# Antibody mutations at a helix and loop of a CobW C-terminal domain

A loop tyrosine, met by both chains of an antibody Fv, marked the binding site on the target, a CobW C-terminal domain-containing protein from Pseudomonas. All structures and binding outcomes described here were computed, and none was measured.

Target sequence: MSKAPSVDRISSLVLRTEQALDLDRLSEFMNELLEDHGKQLLRYKGVLSVIDEPRRMVFQGVLKLYGFDWDSEWAEGEVRESVMVFIADDLPEEKIRQGFERMLAG

Starting antibody: VH: QVQLVQSGAEVKKPGSSVKVSCKASGYTNAVYLIHWVRQAPGQGLEWMGIIDTYYGETYYNQRFKGRVTITADESTSTAYMELSSLRSEDTAVYYCARQAIFNFYFDYWGQGTLVTVSS VL: DIVMTQTPLSLSVTPGQPASISCRSSQSLAFSKSYTLLHWYLQKPGQSPQLLIYKVSNRASGVPDRFSGSGSGTDFTLKISRVEAEDVGVYYCMQSLQMPPTFGQGTKLEIK

In silico complex, binder last:
Amino acid sequence: MSKAPSVDRISSLVLRTEQALDLDRLSEFMNELLEDHGKQLLRYKGVLSVIDEPRRMVFQGVLKLYGFDWDSEWAEGEVRESVMVFIADDLPEEKIRQGFERMLAG
Amino acid sequence: QVQLVQSGAEVKKPGSSVKVSCKASGYTNAVYLIHWVRQAPGQGLEWMGIIDTYYGETYYNQRFKGRVTITADESTSTAYMELSSLRSEDTAVYYCARQAIFNFYFDYWGQGTLVTVSS
Amino acid sequence: DIVMTQTPLSLSVTPGQPASISCRSSQSLAFSKSYTLLHWYLQKPGQSPQLLIYKVSNRASGVPDRFSGSGSGTDFTLKISRVEAEDVGVYYCMQSLQMPPTFGQGTKLEIK
Repeated sequence: MSKAPSVDRISSLVLRTEQALDLDRLSEFMNELLEDHGKQLLRYKGVLSVIDEPRRMVFQGVLKLYGFDWDSEWAEGEVRESVMVFIADDLPEEKIRQGFERMLAG
Repeated sequence: QVQLVQSGAEVKKPGSSVKVSCKASGYTNAVYLIHWVRQAPGQGLEWMGIIDTYYGETYYNQRFKGRVTITADESTSTAYMELSSLRSEDTAVYYCARQAIFNFYFDYWGQGTLVTVSS
Repeated sequence: DIVMTQTPLSLSVTPGQPASISCRSSQSLAFSKSYTLLHWYLQKPGQSPQLLIYKVSNRASGVPDRFSGSGSGTDFTLKISRVEAEDVGVYYCMQSLQMPPTFGQGTKLEIK
């Protein structure tokens, strides 16, 4: 059977939290996702709030020595929300959300 | 478990080219980076370049720019490093090494491929 | 490129005695306040390099606790509390903060 995605099987998964992220646990979560489903991803990107860091962290599925990069600082008083978007062929969304919740609970 | 298996040793003449392969064993759905690192006899480690195995994007150490070409074949899970215009100082063991995208270090290394350049 | 400088380049140690290897970078390796991208590899005789310590102080799987790493900014140290015969080989520090990743010159550890 062909492995090419069709429009009916393309889905997006959006993960959000206002909890500041631990970078080790985030890296583990992201690497597990890419180990299990990396070839199914059409696009992934995110803007993230990291513990003890005034800058936004970003990722956008491009070649880097490591997958994260730094962006502008959060403004004073700004609500710091992390948002990650995954567009993919046939992701197990509930399993991934459970993994995300485990990463947050630490 | 992922293993990186490299092609066998080669003996080359100055001015020729060599192409070393690095096959990831097993079937995977993974996306990762493959680095190439060489080691001349009795010397340290020298980084040569990197490829993203899904997107095919590459970056080369400037010391080798113009002589090194790194490619990947997703269908066979194999990366390749080609070094052209060989010189005797290119005699070395050539390693491939894997990095998960969101790690910051190499987690697996191939066994190494000895390339000997002699006239 | 970030230059990595190891000292000493060669070390001969009586079994059971401690060993210490220094690595200095030409600029800070801090990725964030909590993360510094300095790693150590061991290459045993006739083998490929293998990961020993990542992010300054984290031991890789299967690495004995007699190995420890420390440091910050530009100065880093690998320590072996009691050297054993199996520890013979060449130790390399590596930075992965900037492309290209770069290695120290290596420190050869031998048993007296």

Residues were numbered sequentially along each chain, not by an antibody scheme. The tyrosine, target Tyr66, lay in a largely hydrophobic loop beside a helix bearing target Asp24, Asn31 and Leu34. Each variant was made from, and compared with, the best design so far, called the reference.

## Heavy CDR3 and light CDR1

Mutating heavy Ala100 to Ser and heavy Asn103 to Pro weakened predicted binding. The alanine had rested against target Asn31 and the asparagine had hydrogen-bonded to it, whereas serine found no stable partner and proline only grazed target Ser27. Heavy CDR1 also lost backbone hydrogen bonds. A looser hold on the helix was the likely cause, though neither mutation was tested alone.

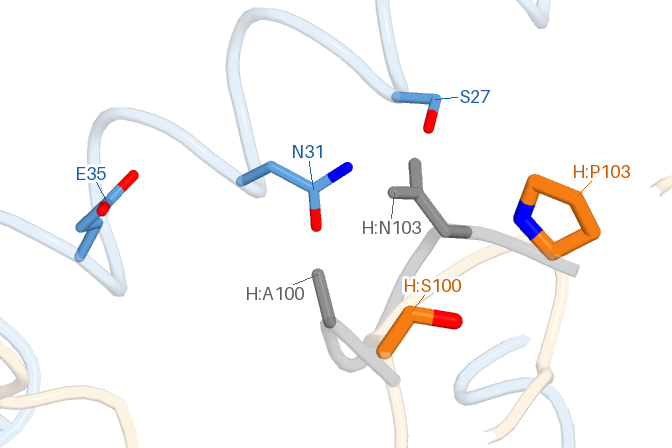
Heavy Ala100 to Ser and Asn103 to Pro near target Ser27, Asn31 and Glu35, with old side chains gray, new ones orange and target residues blue. Dashes in these pictures mark polar contacts in a single prediction; the text goes by what most predictions agree on, which may be fewer bonds.

With heavy Phe104 to Asp and light Phe31 to Ile, predicted affinity fell sharply. The heavy ring had lain against target Tyr66 and Phe68, and the light ring against target Leu23, Met57 and Trp70. The variant could not be placed reliably. Removing both rings while bringing a charge to this hydrophobic surface was plausibly costly.

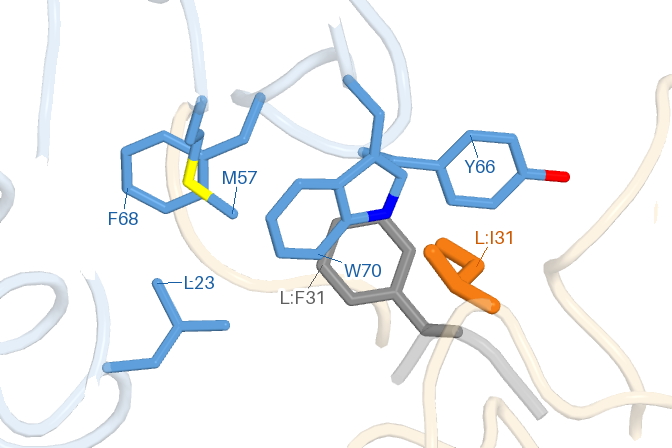
Light Phe31 to Ile, with target Leu23, Met57, Tyr66 and Trp70.

The variant combining heavy Phe104 to Pro with light Ser32 to Tyr was predicted to bind more tightly and became the reference. Proline kept a nonpolar contact with target Tyr66. Where serine had met only target Trp70, the larger tyrosine also reached Leu23, Val50 and Glu53 and hydrogen-bonded to the Ile51 backbone. Light Lys33 gained a salt bridge to target Asp52. Either mutation could have supplied the benefit.

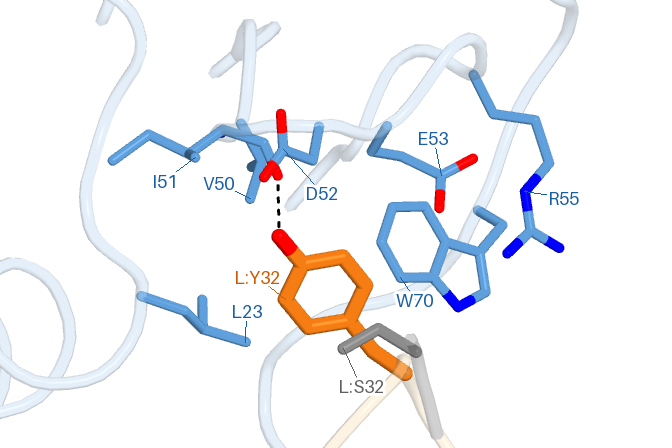
Light Ser32 to Tyr among target Leu23, Val50, Ile51, Glu53 and Trp70.

Heavy Ala30 to Leu together with light Phe31 to Asp was expected to reduce affinity greatly. Leucine touched target Leu34 in place of alanine's packing and backbone bond with Glu35. Aspartate exchanged the ring's hydrophobic contacts around target Trp70 for a salt bridge to Arg55. The antibody shifted and heavy CDR1 lost further backbone bonds, which the new contacts apparently could not offset.

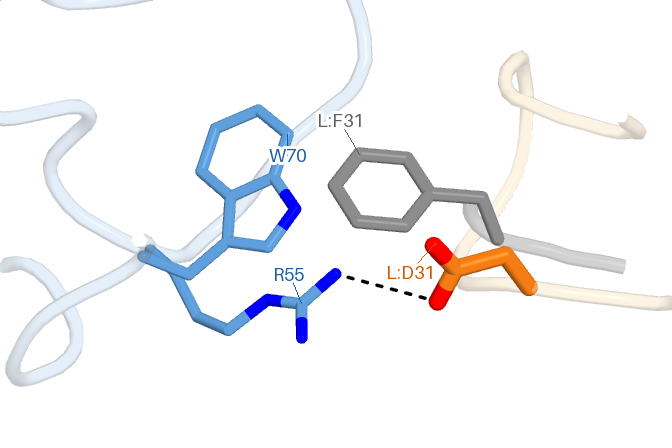
Light Phe31 to Asp near target Arg55 and Trp70, with the old binder superimposed on the new pose.

Predicted binding was much weaker after light Tyr35 to Asp and light Leu37 to Asp. Tyrosine had contacted target Leu23 and hydrogen-bonded to Asp24, while leucine had leaned on target Tyr66. The antibody adopted a different pose, with the aspartates pairing with target Lys45 and Arg43, respectively. Lost packing and repulsion from target Asp24 may have disfavored the original arrangement.

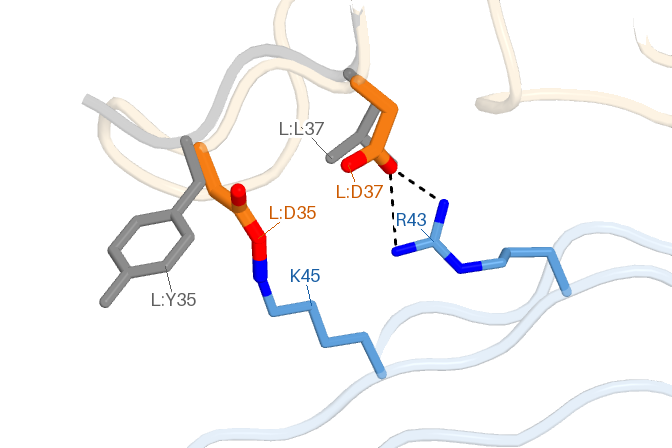
Light Tyr35 to Asp and Leu37 to Asp near target Arg43 and Lys45, with the old binder superimposed on the new pose.

## Heavy CDR2 and the target loops

Predicted affinity rose when heavy Tyr55 was mutated to Arg, and this variant became the reference. Tyrosine had hydrogen-bonded to the backbone of target Leu41, whereas arginine only brushed target Leu42 and Tyr44. The gain belonged to this mutation alone, but the contacts did not explain it.

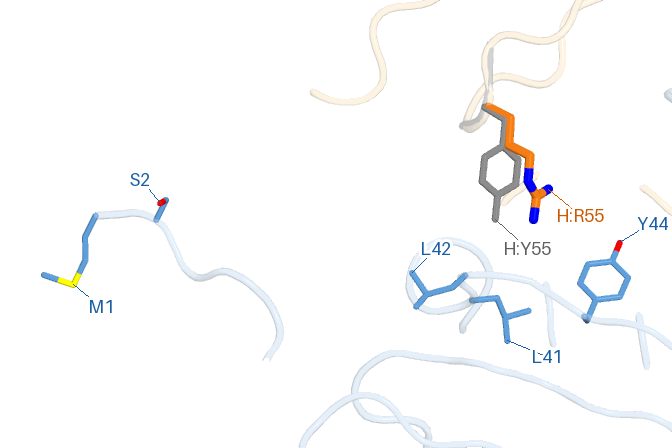
Heavy Tyr55 to Arg beside target Leu41, Leu42 and Tyr44.

Heavy Glu57 to Pro left predicted binding about the same and was not retained. Both residues lay against target Leu63, suggesting that this contact depended on nonpolar atoms and had little need of the charge.

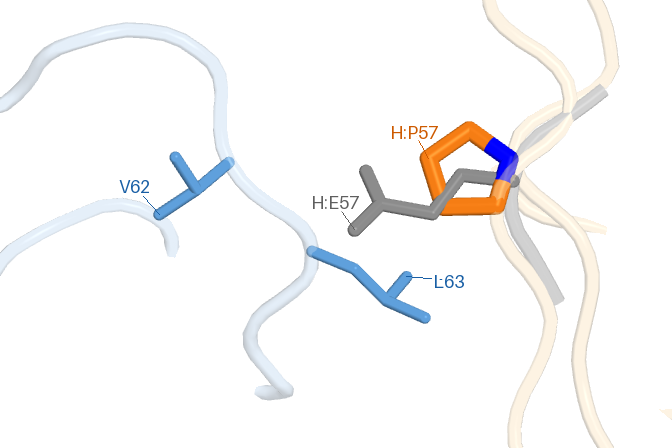
Heavy Glu57 to Pro beside target Val62 and Leu63.

## Along the target helix

Changing heavy Asn103 to Asp was expected to reduce affinity substantially. This CDR3 residue kept its hydrogen bond to target Asn31 and added one to Ser27. However, heavy Phe102 lost contact with target Tyr44, and light Tyr35 lost its bond to the target Asp24 backbone. Since asparagine and aspartate are nearly identical in shape, the penalty probably came from placing a negative charge against an already acidic helix.

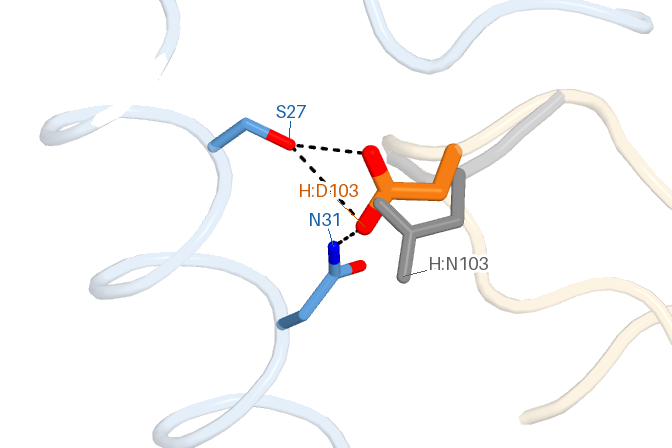
Heavy Asn103 to Asp with target Ser27 and Asn31.

Predicted affinity was essentially unchanged by heavy Thr28 to Gln, so the reference stood. Threonine, in CDR1, had scarcely reached target Lys39, while glutamine bonded to it through its own backbone, an interaction requiring no particular side chain. Light Phe31 also gained contact with target Leu23, without evident benefit.

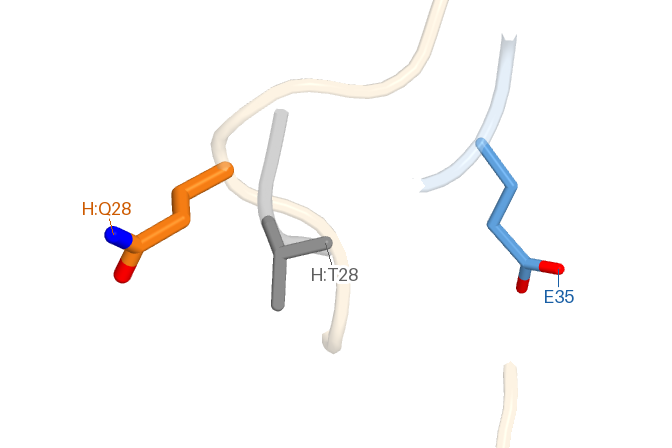
Heavy Thr28 to Gln near target Glu35.

When heavy Thr28 to Gln was paired with heavy His35 to Lys, the variant was predicted to bind more weakly. Glutamine behaved as before, and both histidine and lysine made only marginal contact with target Leu65. Because the glutamine alone had been neutral, the lysine was the likely cause. The contacts offered no reason, although a charge near the junction of the heavy and light domains may have been poorly accommodated.

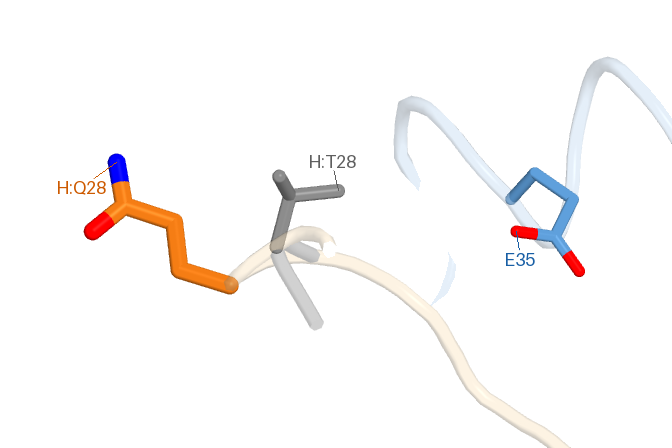
Heavy Thr28 to Gln in the paired variant, with target Glu35.

## The light chain and neighboring heavy loops

Heavy Tyr59 to Phe with light Pro101 to Tyr made predicted binding far weaker. Heavy position 59 lost a faint contact with target Leu63, while the new tyrosine in light CDR3 sat against target Leu65, as proline had. Heavy CDR2 contacts rearranged, heavy Ile101 lost its backbone bond to target Gly67, and heavy Phe102 parted from target Tyr44. The bulkier light residue may have displaced heavy CDR3, but its effect was not isolated.

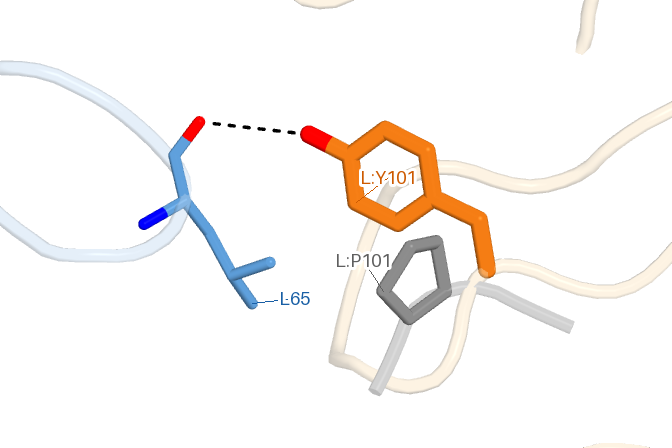
Light Pro101 to Tyr beside target Leu65.

Light Lys55 to Thr was predicted to bind about as tightly as the reference and was not kept. This CDR2 lysine had formed a salt bridge with target Asp24, and threonine made no lasting contact. Heavy Tyr54 meanwhile moved from target Lys39 to the Leu42 backbone. The salt bridge seemed dispensable, as ion pairs competing with water often are.

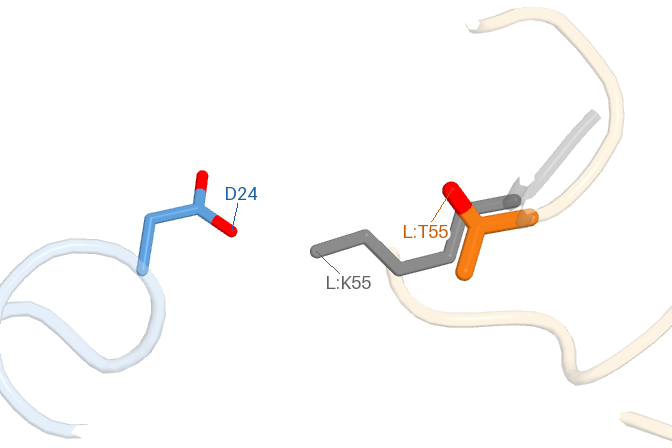
Light Lys55 to Thr near target Asp24.

After heavy Thr58 to Ile and light Tyr35 to Phe, predicted affinity held roughly steady, and the reference remained. Either residue at heavy position 58 only skimmed target Leu63. Phenylalanine gave up the hydrogen bonds to target Asp24 but still packed against Leu23 and Asp24 and added Tyr66. The ring therefore appeared to matter more than its hydroxyl.

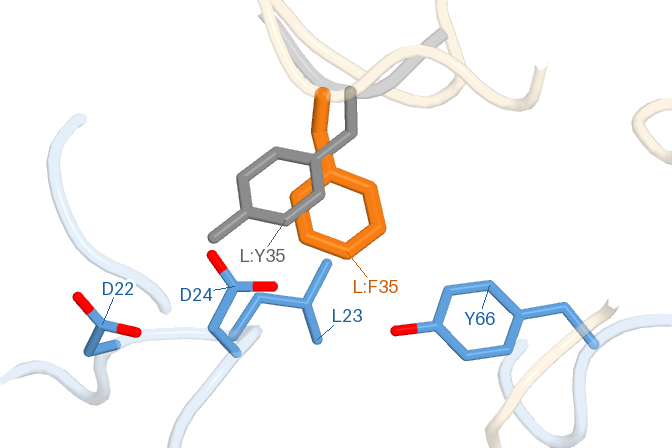
Light Tyr35 to Phe with target Leu23, Asp24 and Tyr66.

Heavy Phe106 to Ile, combined with light Tyr32 to Ser, was expected to enhance affinity, and both were carried forward. Neither residue at heavy position 106, in CDR3, held a steady target contact. The restored serine kept only target Trp70 from the tyrosine's broader footprint. Elsewhere, heavy Asp52 reached target Leu63, and heavy Tyr54 left target Lys39 to bond with the Leu42 and Arg43 backbones. An indirect adjustment of the loops was plausible, though the two mutations were not separated.

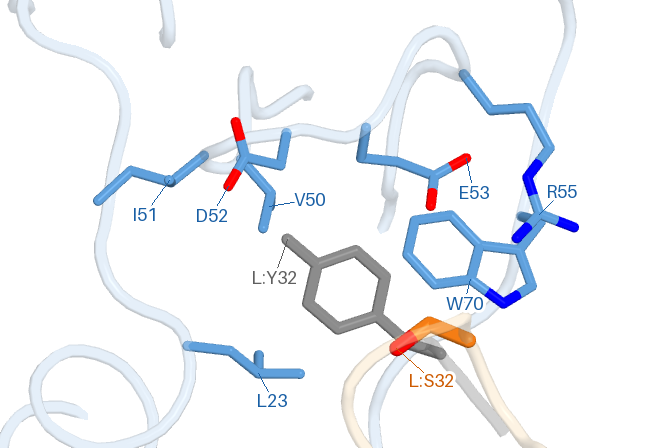
Light Tyr32 to Ser among target Leu23, Val50, Ile51, Glu53 and Trp70.

## The pocket between helix and loop

Predicted affinity fell steeply with heavy Phe102 to Tyr and light Phe31 to Asn. The heavy CDR3 phenylalanine had occupied a pocket including target Met30, Leu34, Tyr44, Phe59 and Phe68, and the light one had contacted target Leu23, Tyr66 and Trp70. No dependable pose emerged. Both mutations brought polar groups to hydrophobic sites, and either could have been responsible.

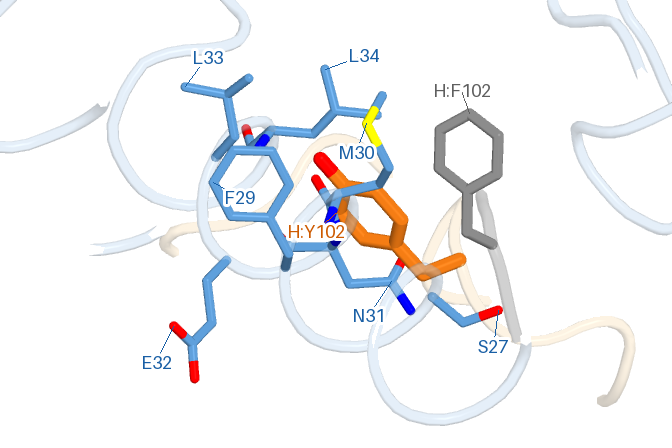
Heavy Phe102 to Tyr near target Ser27, Met30, Asn31 and Leu34, with the variant superimposed on the earlier design's pose.

The variant carrying heavy Phe102 to Leu and light Ser96 to Gly was predicted to bind more weakly. Leucine preserved the backbone hydrogen bonds to target Ser27 and Asn31 but no longer packed against Ser27, Tyr44 or Phe59. Light position 96 stayed at the fringe of target Leu65, and heavy Arg55 lost a bond to the target Leu42 backbone. An underfilled pocket was a reasonable explanation, although glycine's flexibility could have contributed.

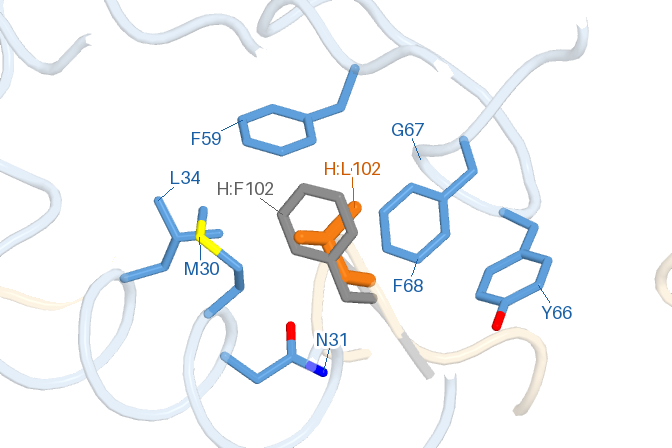
Heavy Phe102 to Leu among target Met30, Leu34, Phe59 and Phe68.

## The whole interface

The best design carried heavy Tyr55 to Arg, Phe104 to Pro and Phe106 to Ile, with the light chain back at its starting sequence. It was predicted to bind far more tightly than the starting antibody, and its interface was modelled with confidence.

Final antibody: VH: QVQLVQSGAEVKKPGSSVKVSCKASGYTNAVYLIHWVRQAPGQGLEWMGIIDTYRGETYYNQRFKGRVTITADESTSTAYMELSSLRSEDTAVYYCARQAIFNPYIDYWGQGTLVTVSS VL: DIVMTQTPLSLSVTPGQPASISCRSSQSLAFSKSYTLLHWYLQKPGQSPQLLIYKVSNRASGVPDRFSGSGSGTDFTLKISRVEAEDVGVYYCMQSLQMPPTFGQGTKLEIK

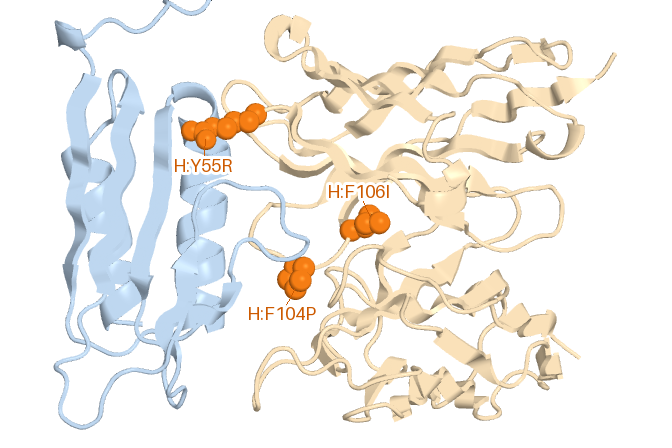
The final complex, with the target pale blue, the binder pale orange and side chains that differ from the start as orange spheres.

The predictions favored a hydrophobic center, with phenylalanine at heavy 102 filling the pocket, phenylalanine at light 31 against target Trp70, and an aromatic ring at light 35 beside target Leu23. Compact prolines suited heavy 104 and light 101, against target Tyr66 and Leu65. Most of these preferences were inferred from paired mutations. Around the center, the best design kept neutral heavy Asn103 at target Asn31, backbone hydrogen bonds from heavy CDR1 to the helix end, and heavy Tyr54 bonded to the target backbone around Leu42. Arginine was preferred to tyrosine at heavy 55, while heavy 28, heavy 57 and light 55 tolerated the changes tried.

The predictions disfavored aspartate at heavy 103, lysine at heavy 35, and variants that made the central aromatic contacts polar, shrank heavy 102 or enlarged light 101. An added hydrogen bond or salt bridge was, by itself, a poor guide to predicted affinity.